User: The target is a WD40 repeat domain-containing protein from an unclassified Nostoc, possibly just one domain of it.

Target sequence: MWDSIESLAISPDGKILICGNYDGTIKLWSLEQGKLLHTWRDGSSSVLGLALSRDGKTLASSNEDSTIHIWQFK

Starting nanobody, numbered sequentially along the chain: QVQLVESGGGLVQAGASLRLSCAASGSSLGSGSVVIGWYRQAPGKQRELVAAILFLRGRTNYADSVKGRFTISRDRAKNMVYLQMNSLKPEDTAVYYCNFRLFYGDEVRNSWGQGTQVTVSS

Folding the sequences together gives this model.
Amino acid sequence: MWDSIESLAISPDGKILICGNYDGTIKLWSLEQGKLLHTWRDGSSSVLGLALSRDGKTLASSNEDSTIHIWQFK
Amino acid sequence: QVQLVESGGGLVQAGASLRLSCAASGSSLGSGSVVIGWYRQAPGKQRELVAAILFLRGRTNYADSVKGRFTISRDRAKNMVYLQMNSLKPEDTAVYYCNFRLFYGDEVRNSWGQGTQVTVSS
């Protein structure tokens, strides 16, 4: 429940799974390595939706508290 | 712990549809951290994830190459996951694998089916 995955996005190359969690964190997983790569806090409410740009560099999150966050990757 | 059996593959003409099924068995399917995915591997290419579903909540995500054409779904009562493939193209030709992932702490536990061949002729 509080550790549940609420949303997901797939990287363009299919190798990274991005998970939005009930606790407000976003986690990046390597599907090939089976390992957690990165975790960050998106906010204090559940991450209900994720959308990743076609180039894989921009992630939008939608949250239970009705906020939207934009994350940029290099 | 989790066994996966795919079915529904075959040879079809371009523009046709196919529905793949994945029967899952095991005790961990009730977790909110289970992702079931469909992967494919074409000859000479790396295996790629094409669709994923959060088994409990039903949220989905798709690779760009299949958006609008493929639909992943599940039946929780029957422990089934489906891939409806419409408007098939020759480039969809591949072995399609069902995959179970359980995300636990900083680990992921993985299970794979044996695969089912999909061949799309022009």

Advisor: The structures and binding effects described here are computed, not measured, so however plausible they seem, they remain predictions.

User: What does F103L/D106F do to the starting nanobody?

Advisor: Predicted binding is greatly reduced. In CDR3, Phe103 rests against the target's Ile5, Leu17 and Trp29, and Asp106 against its Leu36. The variant has no reliable pose. Leucine may cover that hydrophobic patch less well than a ring, but either substitution could be responsible.

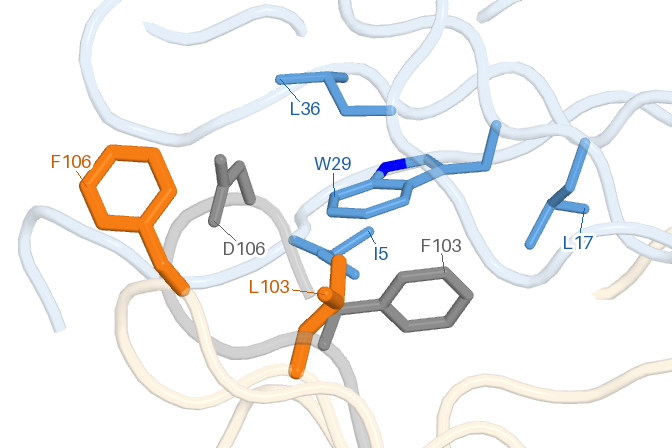
F103L/D106F overlaid on the earlier pose near target Ile5, Leu17, Trp29 and Leu36, with old side chains gray, new ones orange and target residues blue. Dashes in these pictures mark polar contacts in a single prediction; only those that persist from model to model count as bonds in the text.

User: And S33N/D106E?

Advisor: This variant is predicted to bind more tightly and becomes the best design so far. In CDR1, Asn33 hydrogen-bonds to the backbone of target Ile5, whereas serine bonded to that of Asp3. Glu106 stays against target Leu36 and adds a backbone hydrogen bond to it, while binder Val108 gains one to target Gly34. This pairing along the target's strand may outweigh the hydrogen bonds that binder Gly32 and Asn61 lose.

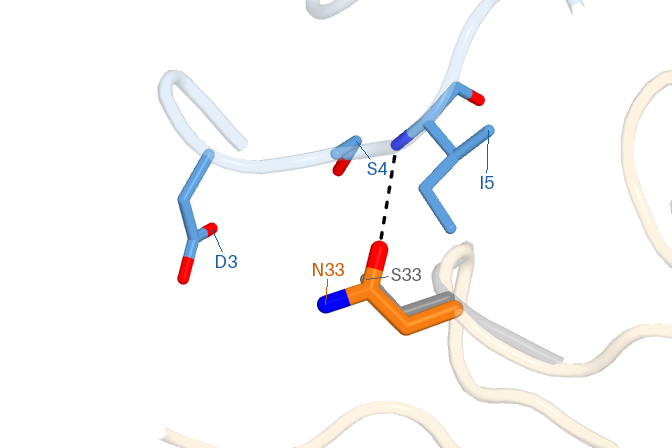
S33N beside target Asp3, Ser4 and Ile5.

User: Building on that, how does G32F/E107M fare?

Advisor: It is predicted to impair binding severely. Binder Gly32 only grazes target Ile5, and phenylalanine finds little more. In CDR3, Met107 merely brushes target Trp29, where glutamate also lay near Gly34 and Lys35. Binder Asn33 and Asn61 even gain hydrogen bonds, so the contacts do not explain a drop this large.

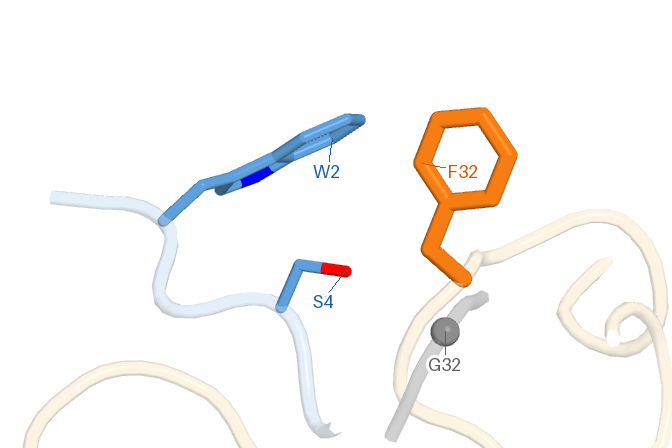
G32F near target Trp2 and Ser4.

User: What about L54R/R57Y/F103D?

Advisor: The combination is computed to be highly unfavorable, with no dependable pose. In CDR2, Leu54 lies against target Ile5 and Glu6, and Arg57 forms a salt bridge with Glu6. The variant removes that arginine and puts charges in place of both Leu54 and Phe103, which probably suits their largely nonpolar surroundings poorly.

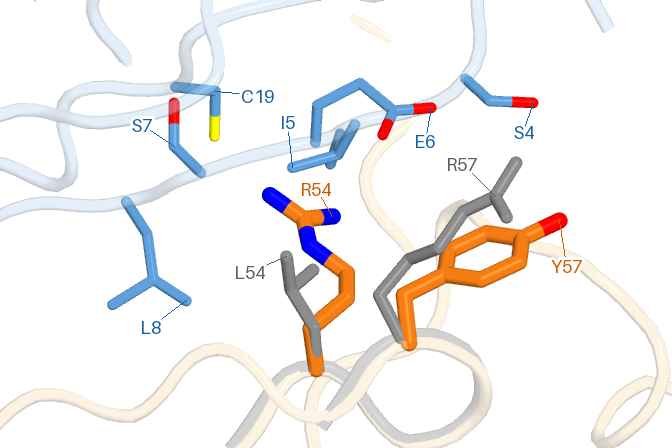
L54R/R57Y overlaid on the earlier pose, with target Ser4 through Leu8 and Cys19.

User: What happens with Y104E/V108I?

Advisor: Predicted binding is improved, making this the best design so far. CDR3 position 104 has no lasting target contact as either tyrosine or glutamate. Ile108 keeps valine's contacts with target Trp29 and Gly34, including the backbone hydrogen bond, and also reaches Leu31. Its extra carbon plausibly fills out the hydrophobic contact.

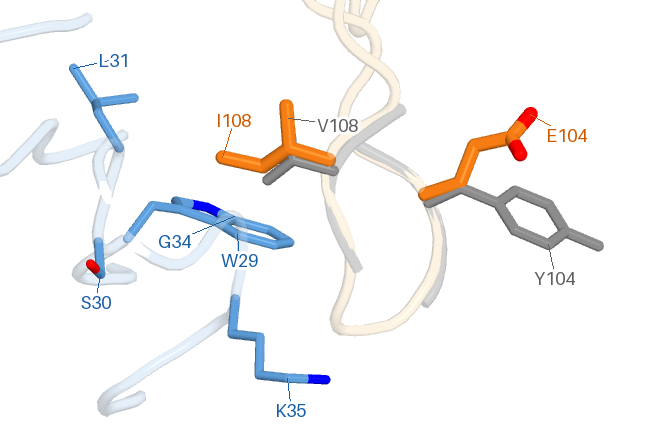
Y104E/V108I with target Trp29, Ser30, Leu31, Gly34 and Lys35.

User: How does N33Y/R57K compare with that design?

Advisor: It is predicted to bind far more weakly, and its placement is uncertain. Binder Asn33 had hydrogen-bonded to the backbone of target Ile5, which a bulky tyrosine may be unable to do. Lysine keeps the charge of Arg57 but has less reach toward target Glu6. The effects of the two cannot be separated.

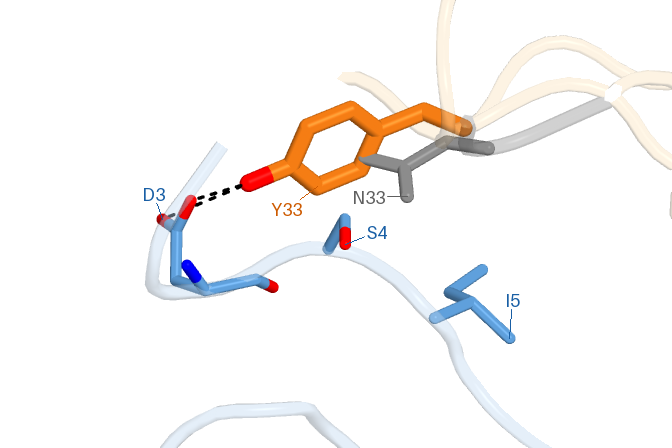
N33Y beside target Asp3, Ser4 and Ile5.

User: And V35A/L54S?

Advisor: This pair is predicted to diminish binding sharply. Val35 in CDR1 sits against target Leu8 and Leu17, and binder Leu54 against Ile5 and Glu6. No trustworthy pose emerges, but both replacements are smaller and would probably leave gaps over the target's hydrophobic side chains.

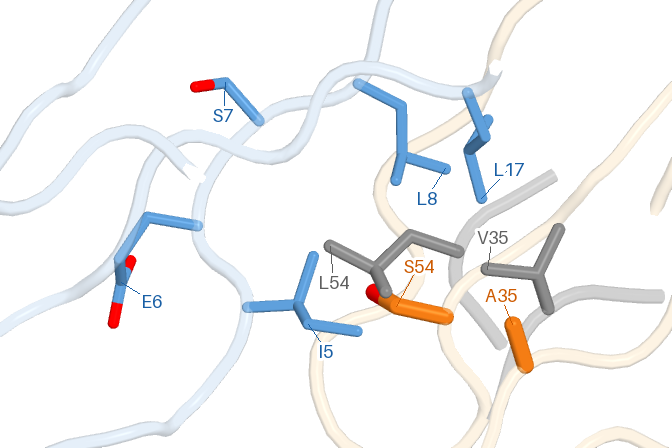
V35A/L54S with target Ile5 through Leu8 and Leu17.

User: What does G32Y/R57Y/R59M do?

Advisor: Predicted binding is much reduced, and the complex cannot be modelled with confidence. In CDR2, Arg57 had paired with the charge of target Glu6, while Arg59 hydrogen-bonded to the backbones of Glu6 and Leu48. Tyrosine cannot replace that salt bridge, nor methionine those hydrogen bonds. A ring at binder position 32 may also strain the loop.

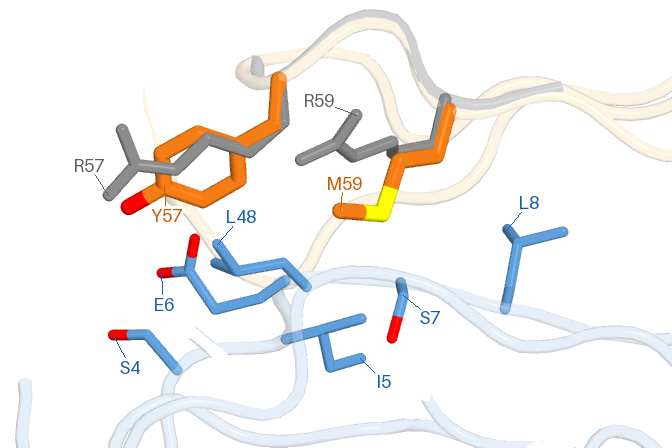
R57Y/R59M overlaid on the earlier pose, with target Ser4 through Leu8 and Leu48.

User: How about L54H/R57Y?

Advisor: The variant is computed to be strongly unfavorable and lacks a reliable pose. Histidine puts a polar ring where binder Leu54 met target Ile5, and tyrosine removes the positive charge facing Glu6. Either could weaken CDR2's hold on this stretch.

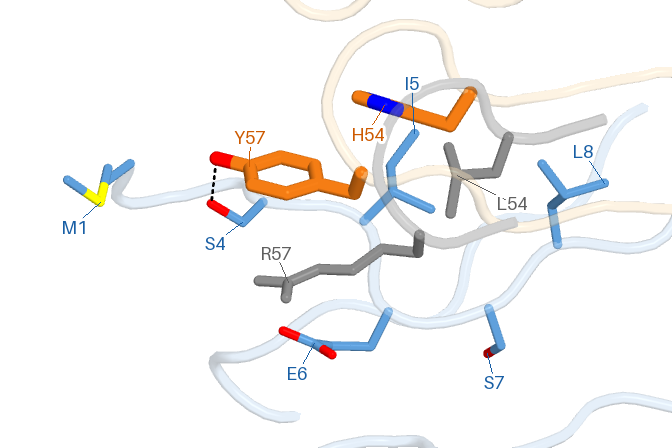
L54H/R57Y near target Met1 and Ser4 through Leu8.

User: What is the effect of G32E/F103P?

Advisor: It is predicted to impair binding greatly. Binder Glu32 gains contact with target Met1 and a hydrogen bond to Ser4. However, Pro103 keeps only Ile5 and Trp29 of phenylalanine's partners, giving up Leu17 and Leu31, and binder Ile108 loses Leu31 too. The new contacts, including a few elsewhere, apparently cannot make up for poorer coverage of the hydrophobic patch.

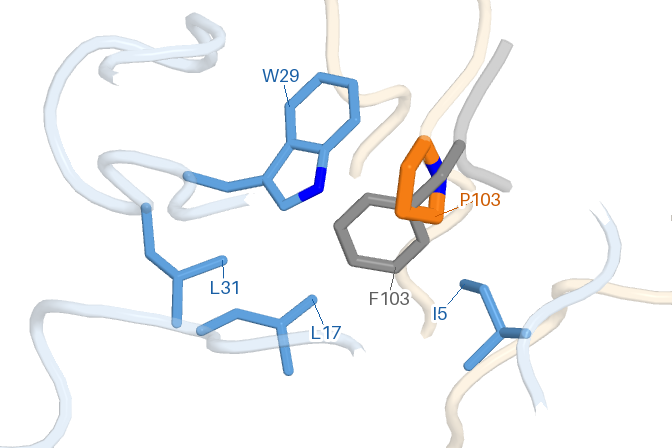
F103P with target Ile5, Leu17, Trp29 and Leu31.

User: What if I108V is made alone?

Advisor: Predicted binding is reduced. Valine retains the contacts with target Trp29 and Gly34 and the backbone hydrogen bond, but no longer reaches Leu31. Since Glu104 stays in the binder, this reversal isolates a benefit of Ile108, most likely its contact with Leu31.

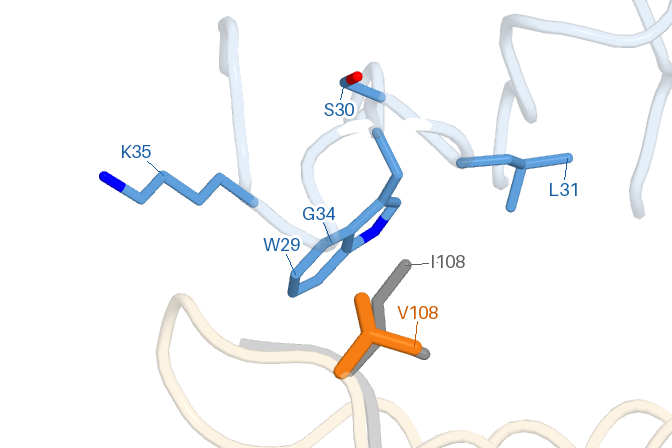
I108V with target Trp29, Ser30, Leu31, Gly34 and Lys35.

User: And R57H/G105I?

Advisor: This variant is predicted to bind much more weakly, with no convincing pose. Histidine is shorter than binder Arg57 and mostly neutral, a poor substitute in the salt bridge with target Glu6. Gly105 in CDR3 only skims target Trp29 and Leu36, but a branched residue there could distort the loop.

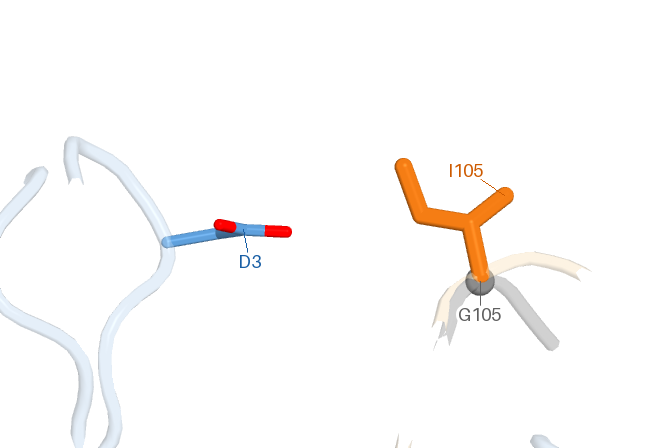
G105I overlaid on the earlier pose near target Asp3.

User: How does R101Y/E106L/E107R fare?

Advisor: These CDR3 substitutions are predicted to diminish binding. Tyr101 touches target Leu31 as arginine did. Leu106 stays against target Leu36 but loses the backbone hydrogen bond, and the charge reversal at 107 breaks a salt bridge that glutamate makes with target Lys35 in the best design so far. Binder Phe103 and Ile108 also slip off Leu31, suggesting that the loop sits less snugly.

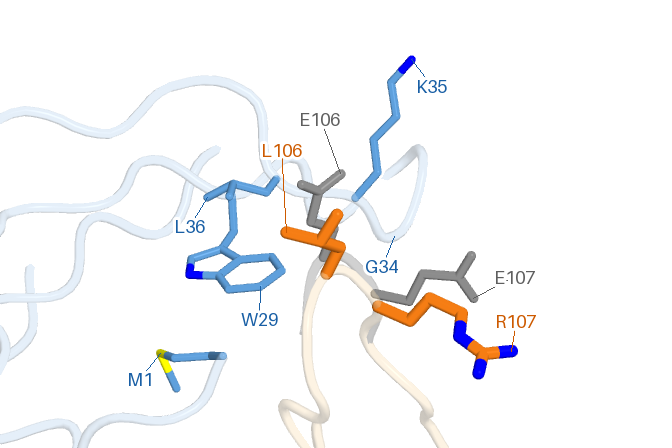
E106L/E107R with target Met1, Trp29, Gly34, Lys35 and Leu36.

User: What does R59E do by itself?

Advisor: It is computed to be unfavorable. Binder Arg59 donates hydrogen bonds to the backbones of target Glu6 and Leu48. Glutamate cannot donate them and makes only glancing contact, while bringing a negative charge near Glu6. Binder Arg57 settles against Glu6 more closely, but that apparently does not compensate.

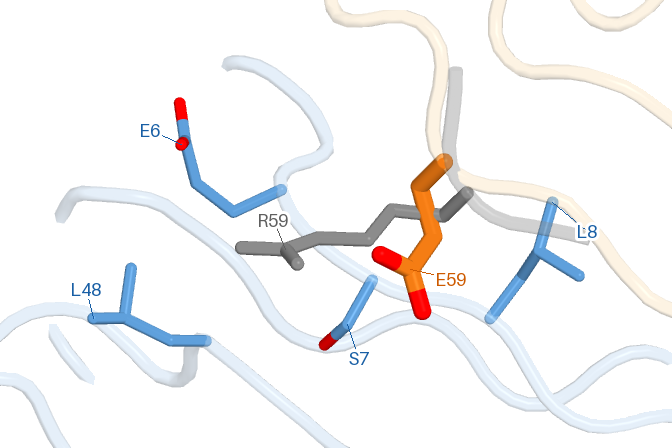
R59E with target Glu6, Ser7, Leu8 and Leu48.

User: What about G32R/N33L/R59Y?

Advisor: Predicted binding is sharply reduced, and the pose is uncertain. Leucine lacks the amide with which binder Asn33 bonded to target Ile5, and tyrosine is unlikely to reproduce Arg59's bonds to Glu6 and Leu48. Arginine also adds bulk at binder position 32, where glycine hardly met the target. Any of these could contribute.

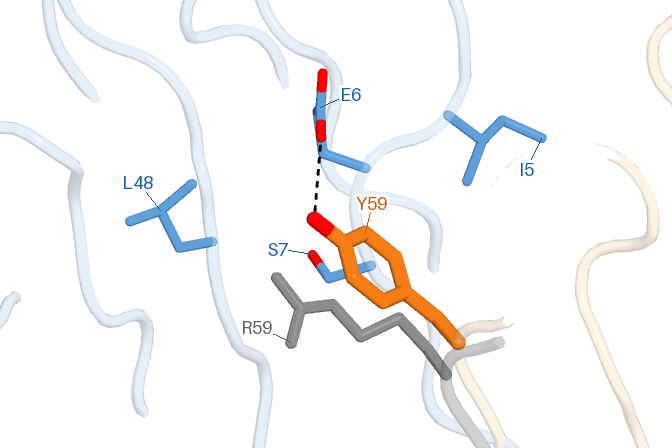
R59Y with target Ile5, Glu6, Ser7 and Leu48.

User: And G30S/L56G/R101G?

Advisor: The combination is predicted to boost binding and is now the best design so far. Position 30 in CDR1 and position 56 in CDR2 make no stable target contact before or after. Gly101 gives up arginine's contact with target Leu31, but framework Tyr39 now meets that leucine, and framework Gln46 touches and hydrogen-bonds to target Lys15. Removing the long arginine may let the framework settle closer, though no substitution is isolated.

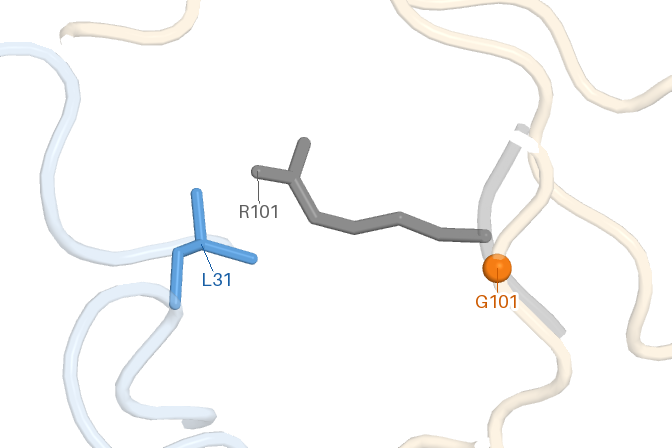
R101G near target Leu31.

User: From there, what does T60S do?

Advisor: It is predicted to improve binding, so it is carried forward. Neither threonine nor serine at this CDR2 position holds a contact with the target. Binder Gly32 regains a backbone hydrogen bond with target Ile5, while Asn33 loosens from Ile5 and Asn61 loses its contact with Ala9 and its bond to Ile10. The effect seems indirect, and these mixed changes do not clearly explain it.

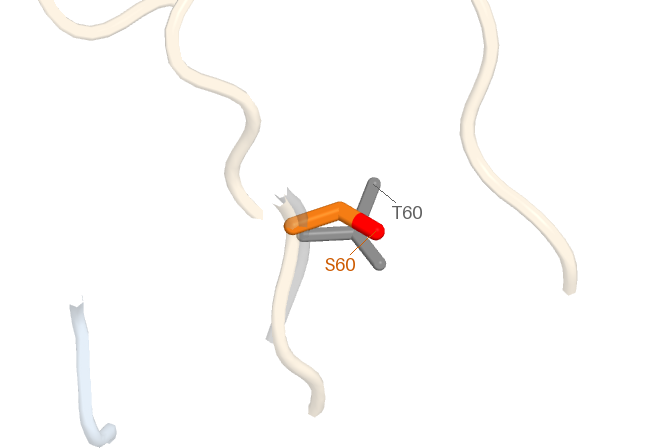
T60S, with no target residue close enough to be drawn.

User: How does N33D/I108L fare?

Advisor: Predicted binding is greatly reduced. Binder Asp33 gains contact with target Ser4 and a hydrogen bond to the Ile5 backbone, but neighboring Gly32 loses its own bond to Ile5. Leu108 keeps target Trp29 and Gly34 yet misses Leu31, and binder Phe103 loses Leu31 as well. Isoleucine's branching may matter as much as its size, although the aspartate could share the blame.

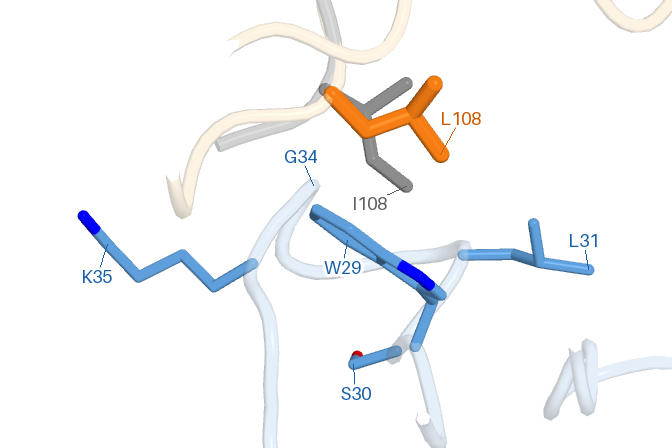
I108L with target Trp29, Ser30, Leu31, Gly34 and Lys35.

User: Which design is best overall, and what does this target want from a binder?

Advisor: The best carries G30S/S33N/L56G/T60S/R101G/Y104E/D106E/V108I. It is predicted to bind far more tightly than the starting nanobody, and its interface is modelled with confidence.

Final sequence: QVQLVESGGGLVQAGASLRLSCAASGSSLSSGNVVIGWYRQAPGKQRELVAAILFGRGRSNYADSVKGRFTISRDRAKNMVYLQMNSLKPEDTAVYYCNFGLFEGEEIRNSWGQGTQVTVSS

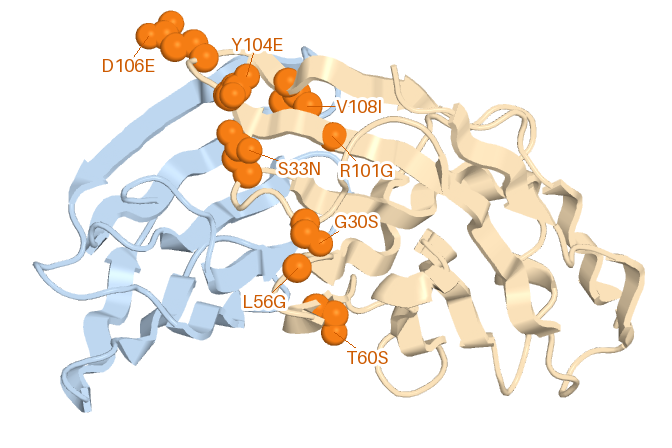
The whole final complex, with the target pale blue, the binder pale orange and side chains that differ from the start as orange spheres.

The predictions favor close hydrophobic coverage of target Ile5, Leu8, Leu17, Trp29 and Leu31. The binder supplies it with an aromatic ring at 103, aliphatic side chains at 35 and 54, and isoleucine at 108, where valine and leucine both miss Leu31.

Around that core, they favor polar partners matched to the target. Binder Arg57 forms a salt bridge with Glu6, and Arg59 bonds to the backbones of Glu6 and Leu48. Binder Glu107 pairs with Lys35 and Asp64 with Arg54. Backbone hydrogen bonds join binder Gly32, Glu106 and Ile108 to target Ile5, Leu36 and Gly34, respectively. The framework takes part too, with Tyr39 on target Leu31, Gln46 on Lys15 and Leu49 on Ile10, Gly14 and Leu31. Serine is preferred to threonine at binder position 60, and glycine is accommodated at 101.

The predictions argue against shrinking or charging the binder's hydrophobic core, replacing Arg57 or Arg59, reversing the charge at 107, or adding bulk at Gly32 or Gly105. Most of these warnings rest on combined substitutions, so the clearest evidence on individual residues is for Ile108, Arg59 and Ser60.